The target is an N-acetylmuramidase domain-containing protein from Cytophagales, possibly just one domain of the full protein. The site of interest is a largely helical surface with adjoining loops and a short stretch of strand.

The target's sequence: MPTSLTLADYQQAAKNLRTEVAVIKAVTEVESGGQGFLPNGRVVIRFEPHLFHRYTQGQFDASHPQISFKNLRAGYPTGVLHSWQLYDEAKALNLQAARMATSFGLFQILGSNWPDCGCKSLSEFITRMSRSEAEQLNLFCNLITNWGLDDELREHQWARFARMYNGKDFKLMKYDIKLSNAYKKFSS

The starting design, a 68-residue minibinder: MRQASSFELSVFRKVKPHFRKQRRAVEAGMDEKVARAELLQGLSELREKNRDNPEFVELHDFLVESRL

A model of the two together, with the target as the first chain:
Amino acid sequence: MPTSLTLADYQQAAKNLRTEVAVIKAVTEVESGGQGFLPNGRVVIRFEPHLFHRYTQGQFDASHPQISFKNLRAGYPTGVLHSWQLYDEAKALNLQAARMATSFGLFQILGSNWPDCGCKSLSEFITRMSRSEAEQLNLFCNLITNWGLDDELREHQWARFARMYNGKDFKLMKYDIKLSNAYKKFSS
Amino acid sequence: MRQASSFELSVFRKVKPHFRKQRRAVEAGMDEKVARAELLQGLSELREKNRDNPEFVELHDFLVESRL
Repeated sequence: MPTSLTLADYQQAAKNLRTEVAVIKAVTEVESGGQGFLPNGRVVIRFEPHLFHRYTQGQFDASHPQISFKNLRAGYPTGVLHSWQLYDEAKALNLQAARMATSFGLFQILGSNWPDCGCKSLSEFITRMSRSEAEQLNLFCNLITNWGLDDELREHQWARFARMYNGKDFKLMKYDIKLSNAYKKFSS
Repeated sequence: MRQASSFELSVFRKVKPHFRKQRRAVEAGMDEKVARAELLQGLSELREKNRDNPEFVELHDFLVESRL
């Protein structure tokens, strides 16, 4: 079973982002789903049928309506195991589109963001996501740096970070308050 | 969990350089009131160029106001 994050992993991420270990711990607590891997060793994923539809231009909507549909709501996977079932089916139809339409690992990074994670290919992104939680954290740090959100973390601009990372509903979901509270906890 | 869209990143990347320029100018010895005035002028010009895009204006204003 892949190992959980260690203090050394948090320290390395803090060095990479030029910030405090308490910041990395706070962002990991609030932004991660808690685990990067299932007990069976597979990466935690969320498959997004509307993105698979987009990346395949609707080619599979009629033949595979559970894994490919234009819009929203009914039929989204109801958990990680359901996501794996659909993702495995989608991979058999179009490997690249399936990977790009799926969020991976501890921080649920969308496969289509592989270039901003500093990977040379989608295959490298998948390999690193599958290796360890430490690799998943490194990809997240690269994404944050390439998006310029490392400044927001260093300056404790939780609302600005959450607005960009979590989206416009960040205040409804209280991401900024959660980040602030987690930081206080880990810095005391 | 939703990560920033390419549009949202493009707005962020247009706003952020104005703040970086202001910070560098102050570090290099520019008067803080002058640097702030130049920052506000640059942000106002960016906003004006994009005034017909309400999603741009909304995010631009959030990013500016949250920093000021």

The binder meets the site with its N-terminal loop and its first and third helices. Mutations are always in the binder, and residues numbered above 100 are always the target's. Each variant is built on, and compared with, the best design so far, called the incumbent. Every structure, gain, loss and tie here is a computational estimate, not a measurement.

In the binder's third helix, R67 forms a salt bridge with E155 but also lies against the similarly charged R160. Does R67→Y bring a gain, a loss or no change in predicted binding?

A gain, and the variant becomes the incumbent. Y67 gives up the salt bridge, rests on R160 and hydrogen-bonds to E152, while the N-terminal loop shifts some contacts. An uncharged, largely nonpolar ring probably suits R160 better than another arginine does.

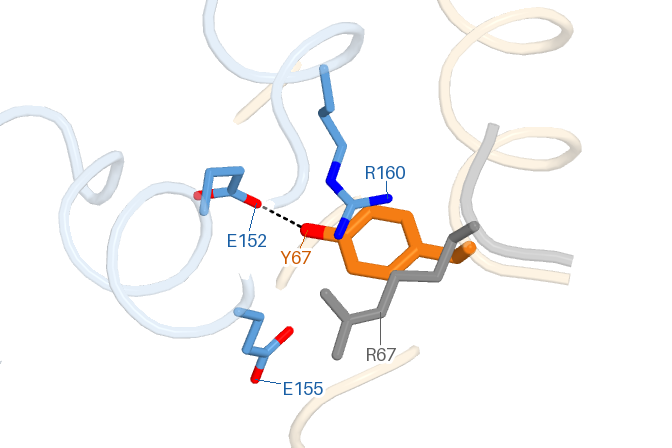
R67→Y near the target's E152, E155 and R160, with the old side chain gray, the new one orange and target residues blue. Here and below, any dashes link polar atoms that lie close in one sampled model; the text follows the consensus of the predictions, so the two can differ.

R2 sits near the positive R163. Q3 hydrogen-bonds to N113, Y165 and the backbone of F107 and Q108. K16 pairs with D151 and E152 and bonds to the G148 backbone. Is it true that R2→K, Q3→M and K16→Y together would impair predicted recognition?

True, and severely. No reliable bound arrangement emerges. Losing the polar groups of Q3 and K16 is a plausible cause, but their effects cannot be separated.

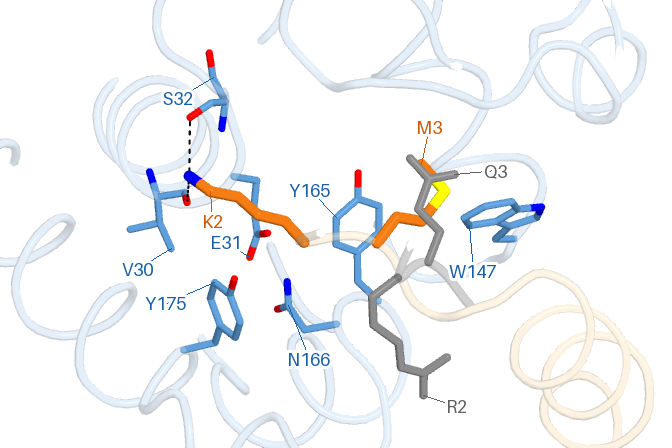
Q3→M and R2→K, with target residues including W147, Y165 and N166.

Besides making those hydrogen bonds, Q3 leans on W147 and Y165. Is the Q3→F variant expected to bind more tightly than the incumbent?

No, far less tightly. F3 touches Q108, I109, L110, W147 and Y165, but the hydrogen bonds vanish and the binder's A4 leaves W147. The bulky ring may fit this spot poorly despite its many neighbours.

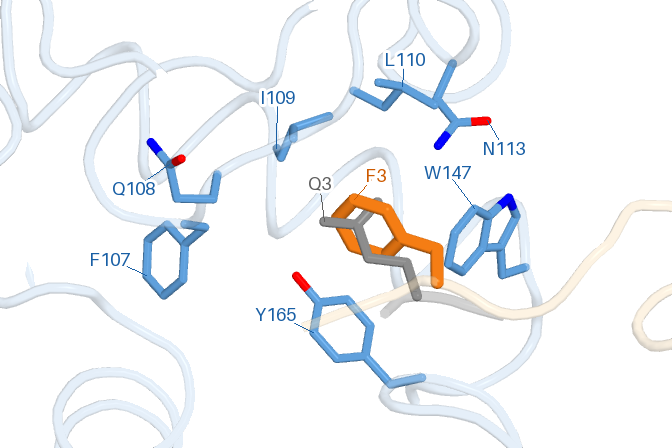
Q3→F among the target's F107, Q108, I109, L110, N113, W147 and Y165.

R2 lies near R163, while R20 and R23 form salt bridges with D151 and E155, respectively. What is the call on R2→Y with R20→Y and R23→Q: keep, cut or indifferent?

Cut, since predicted binding worsens. Y2 rests on N166, Y20 hydrogen-bonds to D151, Q23 makes no lasting contact, and Q3 loses its bonds to F107 and Y165. Weaker charge pairing may contribute, though no mutation is tested alone.

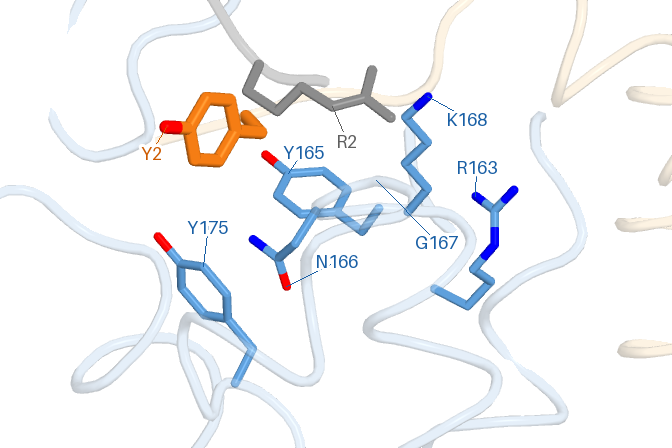
R2→Y, with target residues including R163, Y165 and N166.

A4 touches W147, L63 and Y67 both lie against R160, and Y67 also bonds to E152. What do A4→K, L63→A and Y67→W together do to modelled binding?

They impair it greatly, leaving no dependable pose. A long, charged lysine beside W147 or altered packing around R160 could be responsible.

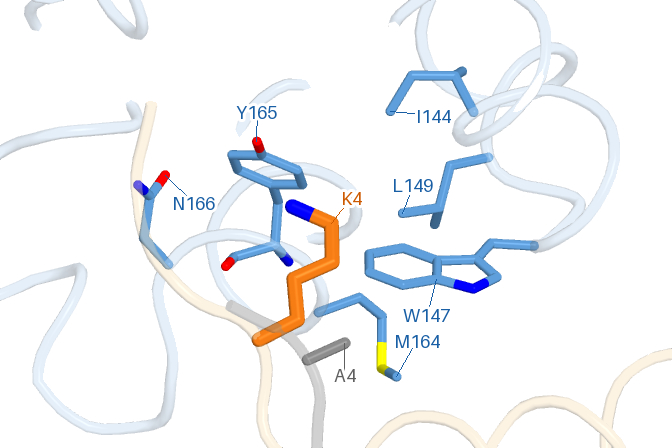
A4→K laid onto the earlier design's pose, near the target's W147, L149, M164 and Y165.

Y67 has its ring on R160 and its hydroxyl within bonding reach of E152. Relative to the incumbent, is Y67→H predicted to be a tighter or a looser binder?

Much looser. H67 still touches R160, but the E152 bond is gone and contacts shift at both ends of the binder. The smaller, more polar ring may cover R160 less well, though the contacts do not explain so large a drop.

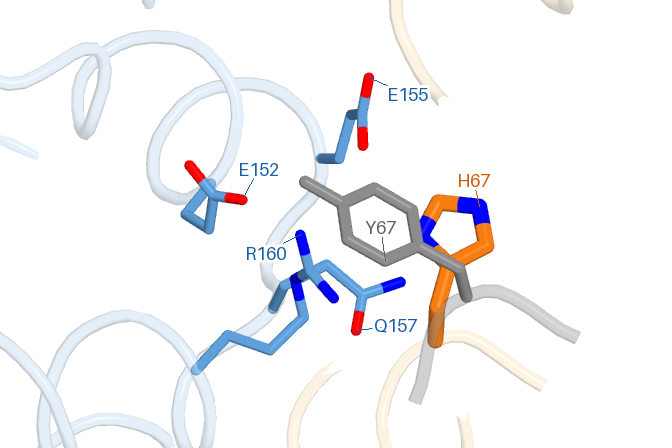
Y67→H with the target's E152, E155, Q157 and R160.

Y67 sits between the negative E152 and the positive R160, touching both. Is the forecast for Y67→D a gain, a loss or no change?

A loss. D67 forms a salt bridge with R160, but the ring's contacts disappear, as do the hydrogen bonds from the binder's S66 to R160. An exposed charge pair apparently cannot replace that arrangement.

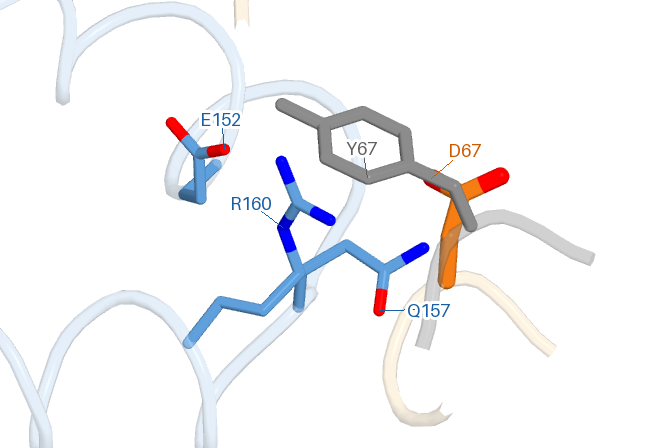
Y67→D with the target's E152, Q157 and R160.

E8 pairs with R163, K16 pairs with D151 and E152, and L63 rests on R160. Suppose someone claims that E8→D, K16→S and L63→M would jointly impair recognition. Do the predictions agree?

They do, and the damage is large. The binder finds no convincing placement. Shortening E8 and removing the charge of K16 may undo the first helix's salt bridges, although L63→M cannot be cleared.

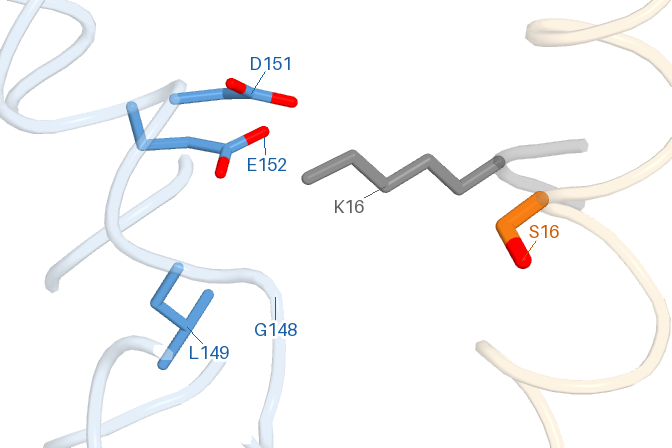
K16→S laid onto the earlier design's pose, beside the target's G148, L149, D151 and E152.

E8 reaches R163 from the first helix to form a salt bridge. Does E8→P make the modelled complex tighter than the incumbent's?

No, far looser. P8 only grazes M164, the salt bridge is gone, L59 leaves M164, and Q3 loses its bonds to F107 and Y165. Proline both removes the charge and lacks the backbone NH that helices use, so either effect may matter.

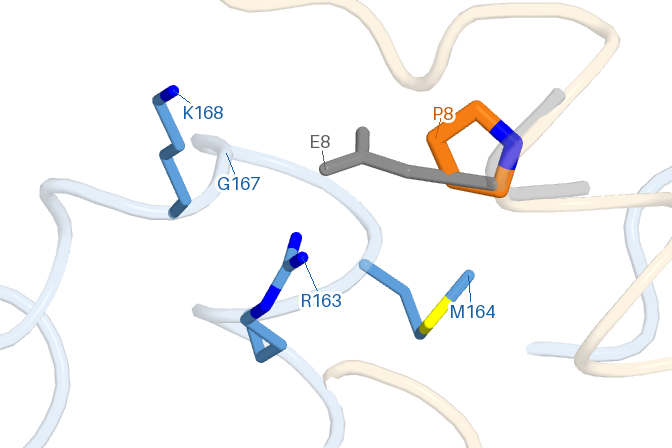
E8→P with the target's R163, M164, G167 and K168.

R2 is close to R163, K16 engages G148, D151 and E152, and R23 pairs with E155. Should the combination of R2→K, K16→F and R23→M be kept, cut or treated with indifference?

Cut, as predicted binding falls sharply and no trustworthy pose remains. Every variant replacing K16 has ended this way, which suggests that the acidic patch needs it. Each has carried other mutations too, so this remains an inference.

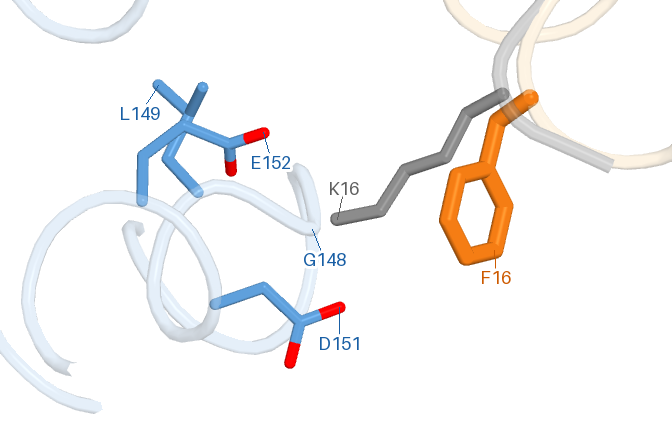
K16→F laid onto the earlier design's pose, beside the target's G148, L149, D151 and E152.

R2 faces the like charge of R163, R23 pairs with E155, and S44, in the second helix, has no lasting target contact. How do R2→P, R23→A and S44→A affect computed binding?

They enhance it, and all three pass into the new incumbent. P2 nestles against I109, L143, W147 and Y165, while neither alanine engages the target. Q3 trades its earlier bonds to F107, Q108 and Y165 for a backbone-to-backbone bond with Y165 and contact with N166. A compact proline on this hydrophobic patch is the likeliest benefit, though it is not isolated. The R23 salt bridge is evidently dispensable here.

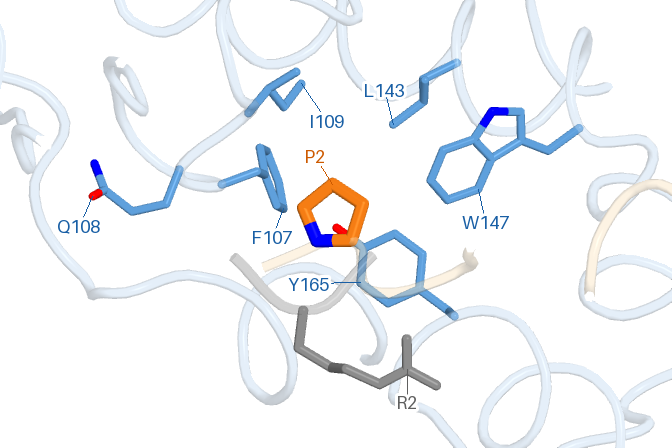
R2→P, with the old binder laid onto the new pose, near the target's I109, L143, W147 and Y165.

R13, in the first helix, hydrogen-bonds to the backbone of N146. Is R13→I expected to bind more tightly or more loosely than the incumbent?

Far more loosely. I13 holds no steady contact with the target. A short, branched hydrocarbon cannot donate a hydrogen bond to that backbone, which probably accounts for the loss.

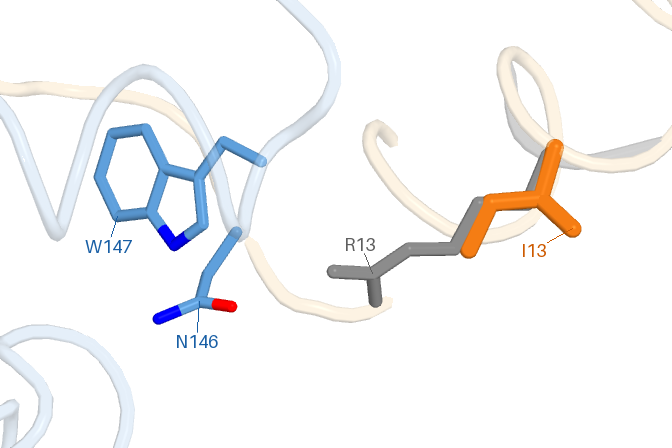
R13→I beside the target's N146 and W147.

M1 touches Q108, F62 lies against R160, R163 and F170, and Y67 contacts E152 and R160. Do M1→W, F62→W and Y67→K add up to a predicted gain, a loss or no change?

A large loss. W1 stays on Q108, W62 adds contact with A159, and K67 pairs with E155 while lying against R160. R163 switches partners from the binder's E8 to its E58, and L63 stops packing against R160. Restoring a positive charge beside R160 or crowding position 62 might each be costly.

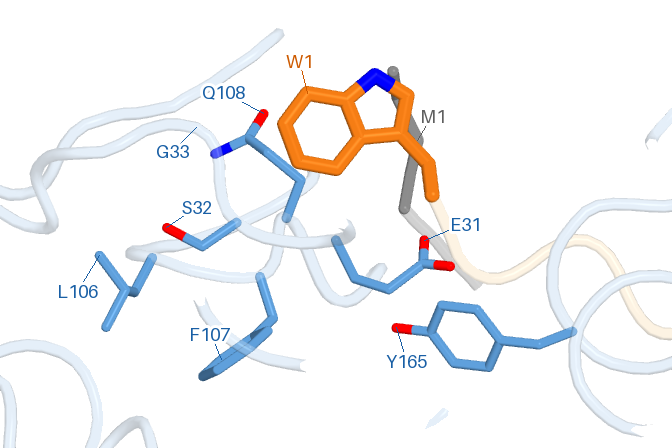
M1→W, with target residues including F107, Q108 and Y165.

Y67 uses its hydroxyl to bond to E152 and its ring to cover R160. Is it true that Y67→F would impair modelled recognition?

Not true, as recognition stays about steady. F67 remains on R160 without the E152 bond. The six-membered ring therefore seems to matter more than the hydroxyl. The incumbent keeps Y67.

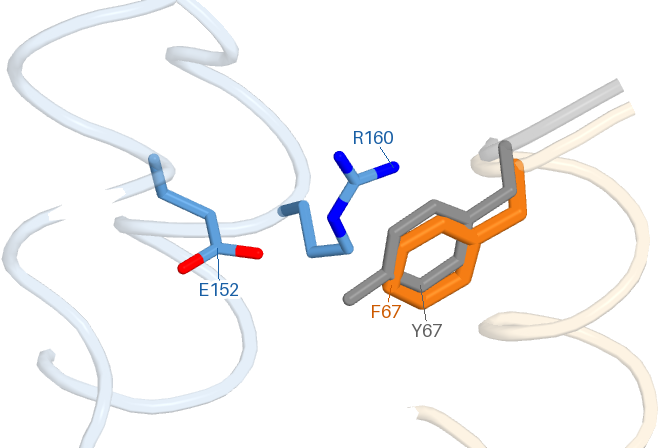
Y67→F with the target's E152 and R160.

Q22 lies in the first helix and has no sustained contact with the target. Is the Q22→H variant predicted to bind more tightly than the incumbent?

No, about as tightly. H22 also stays clear of the target, which likely explains the tie. The mutation is not carried forward.

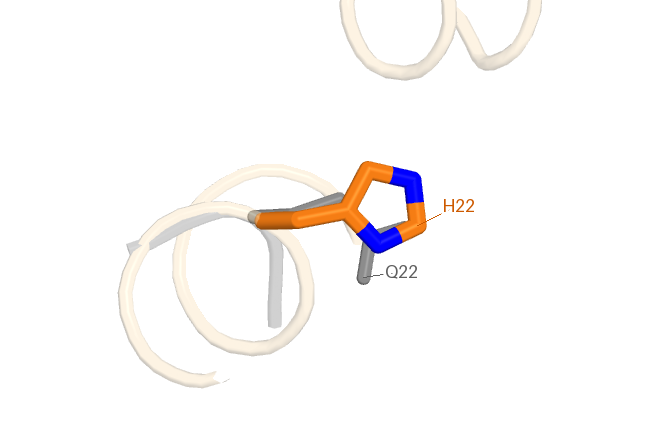
Q22→H, with no target residue close enough to be drawn.

H18 and Q22 in the first helix, and V64 in the third, all lack steady target contacts. What is the call on H18→L, Q22→H and V64→A together: keep, cut or indifferent?

Indifferent, because predicted binding is essentially flat. The new side chains remain off the interface, and an added contact between the binder's F12 and E152 brings no clear benefit. The incumbent stands.

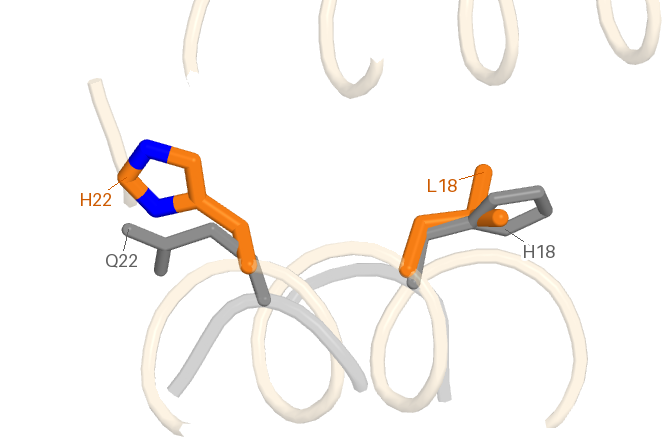
H18→L and Q22→H, with no target residue close enough to be drawn.

M1 rests on Q108, while the binder's S6 in the first helix and E32 in the second make no lasting target contact. What do M1→G, S6→P and E32→P do to computed binding?

They enhance it, and this variant becomes the incumbent. G1 merely brushes F107, Q108 and Y165, and neither proline engages the target, but A4 gains contact with M164 and F12 with E152. Prolines near the starts of helices may steady the fold, yet the contacts do not single out a cause.

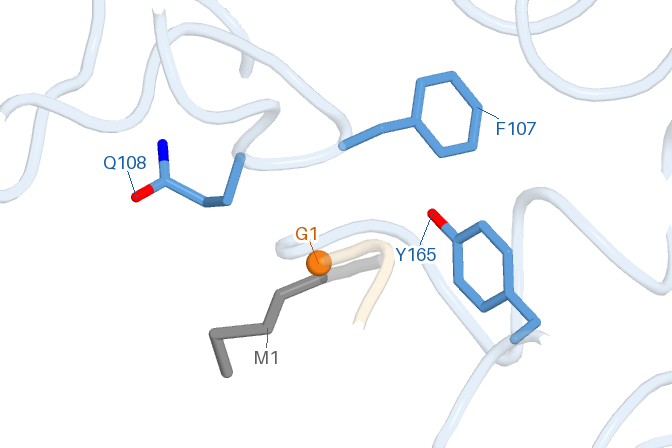
M1→G with the target's F107, Q108 and Y165.

L9, in the first helix, sits against W147. Compared with the incumbent, is L9→F a tighter or a looser binder in the prediction?

Much looser. F9 still touches W147, but Q3 loses contact with N166 and A4 with M164. The larger ring may push the neighbouring loop out of place.

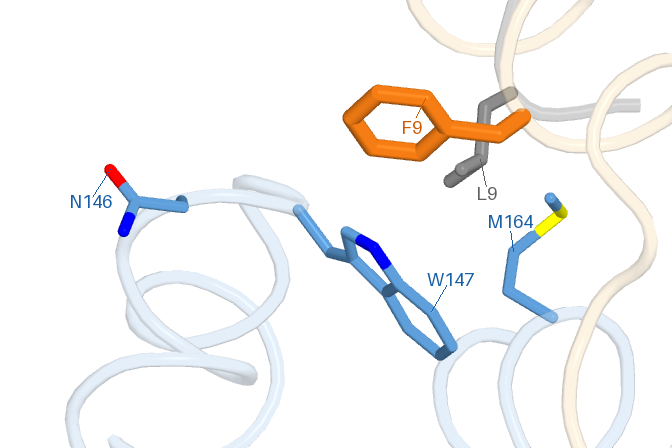
L9→F with the target's N146, W147 and M164.

The best design overall carries M1→G, R2→P, S6→P, R23→A, E32→P, S44→A and R67→Y. It is predicted to bind far better than the starting design, and its interface is modelled with confidence.

Its sequence: GPQASPFELSVFRKVKPHFRKQARAVEAGMDPKVARAELLQGLAELREKNRDNPEFVELHDFLVESYL

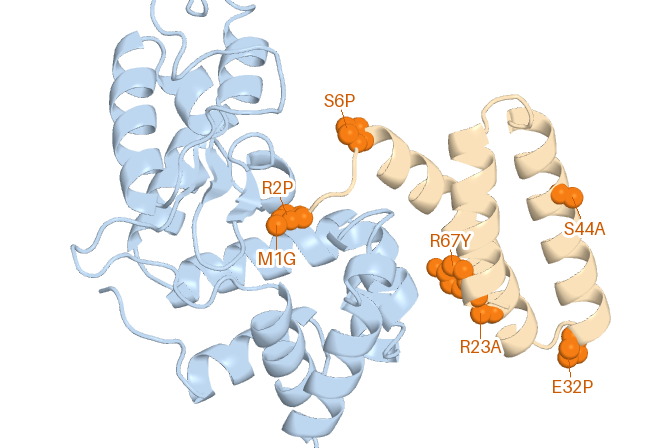
The final complex, with the target pale blue, the binder pale orange and side chains that differ from the start shown as orange spheres.

For this target, the predictions favor compact side chains around W147: proline at binder position 2, alanine at 4 and leucine at 9, with Q3 bonded through its backbone to Y165. Along the first helix, they favor an acidic E8 facing R163, a hydrophobic F12 against L149 and M164, a long hydrogen-bond donor at 13 for the N146 backbone, and positive K16 and R20 at the acidic patch of D151 and E152. In the third helix, L59, F62 and L63 cover the surface formed by R160, R163, M164 and F170, while S66 bonds to R160 and tyrosine or phenylalanine at 67 lies against it.

Support is most direct at positions 3, 8, 9, 13 and 67, which are mutated singly. The rest depends on combined mutations or modelled contacts alone. The predictions disfavor phenylalanine at 3 or 9, proline at 8, isoleucine at 13, histidine or a charged residue at 67, and probably any loss of the charge at 16. Positions 18, 22 and 64 appear tolerant, and a salt bridge to E155 seems unnecessary.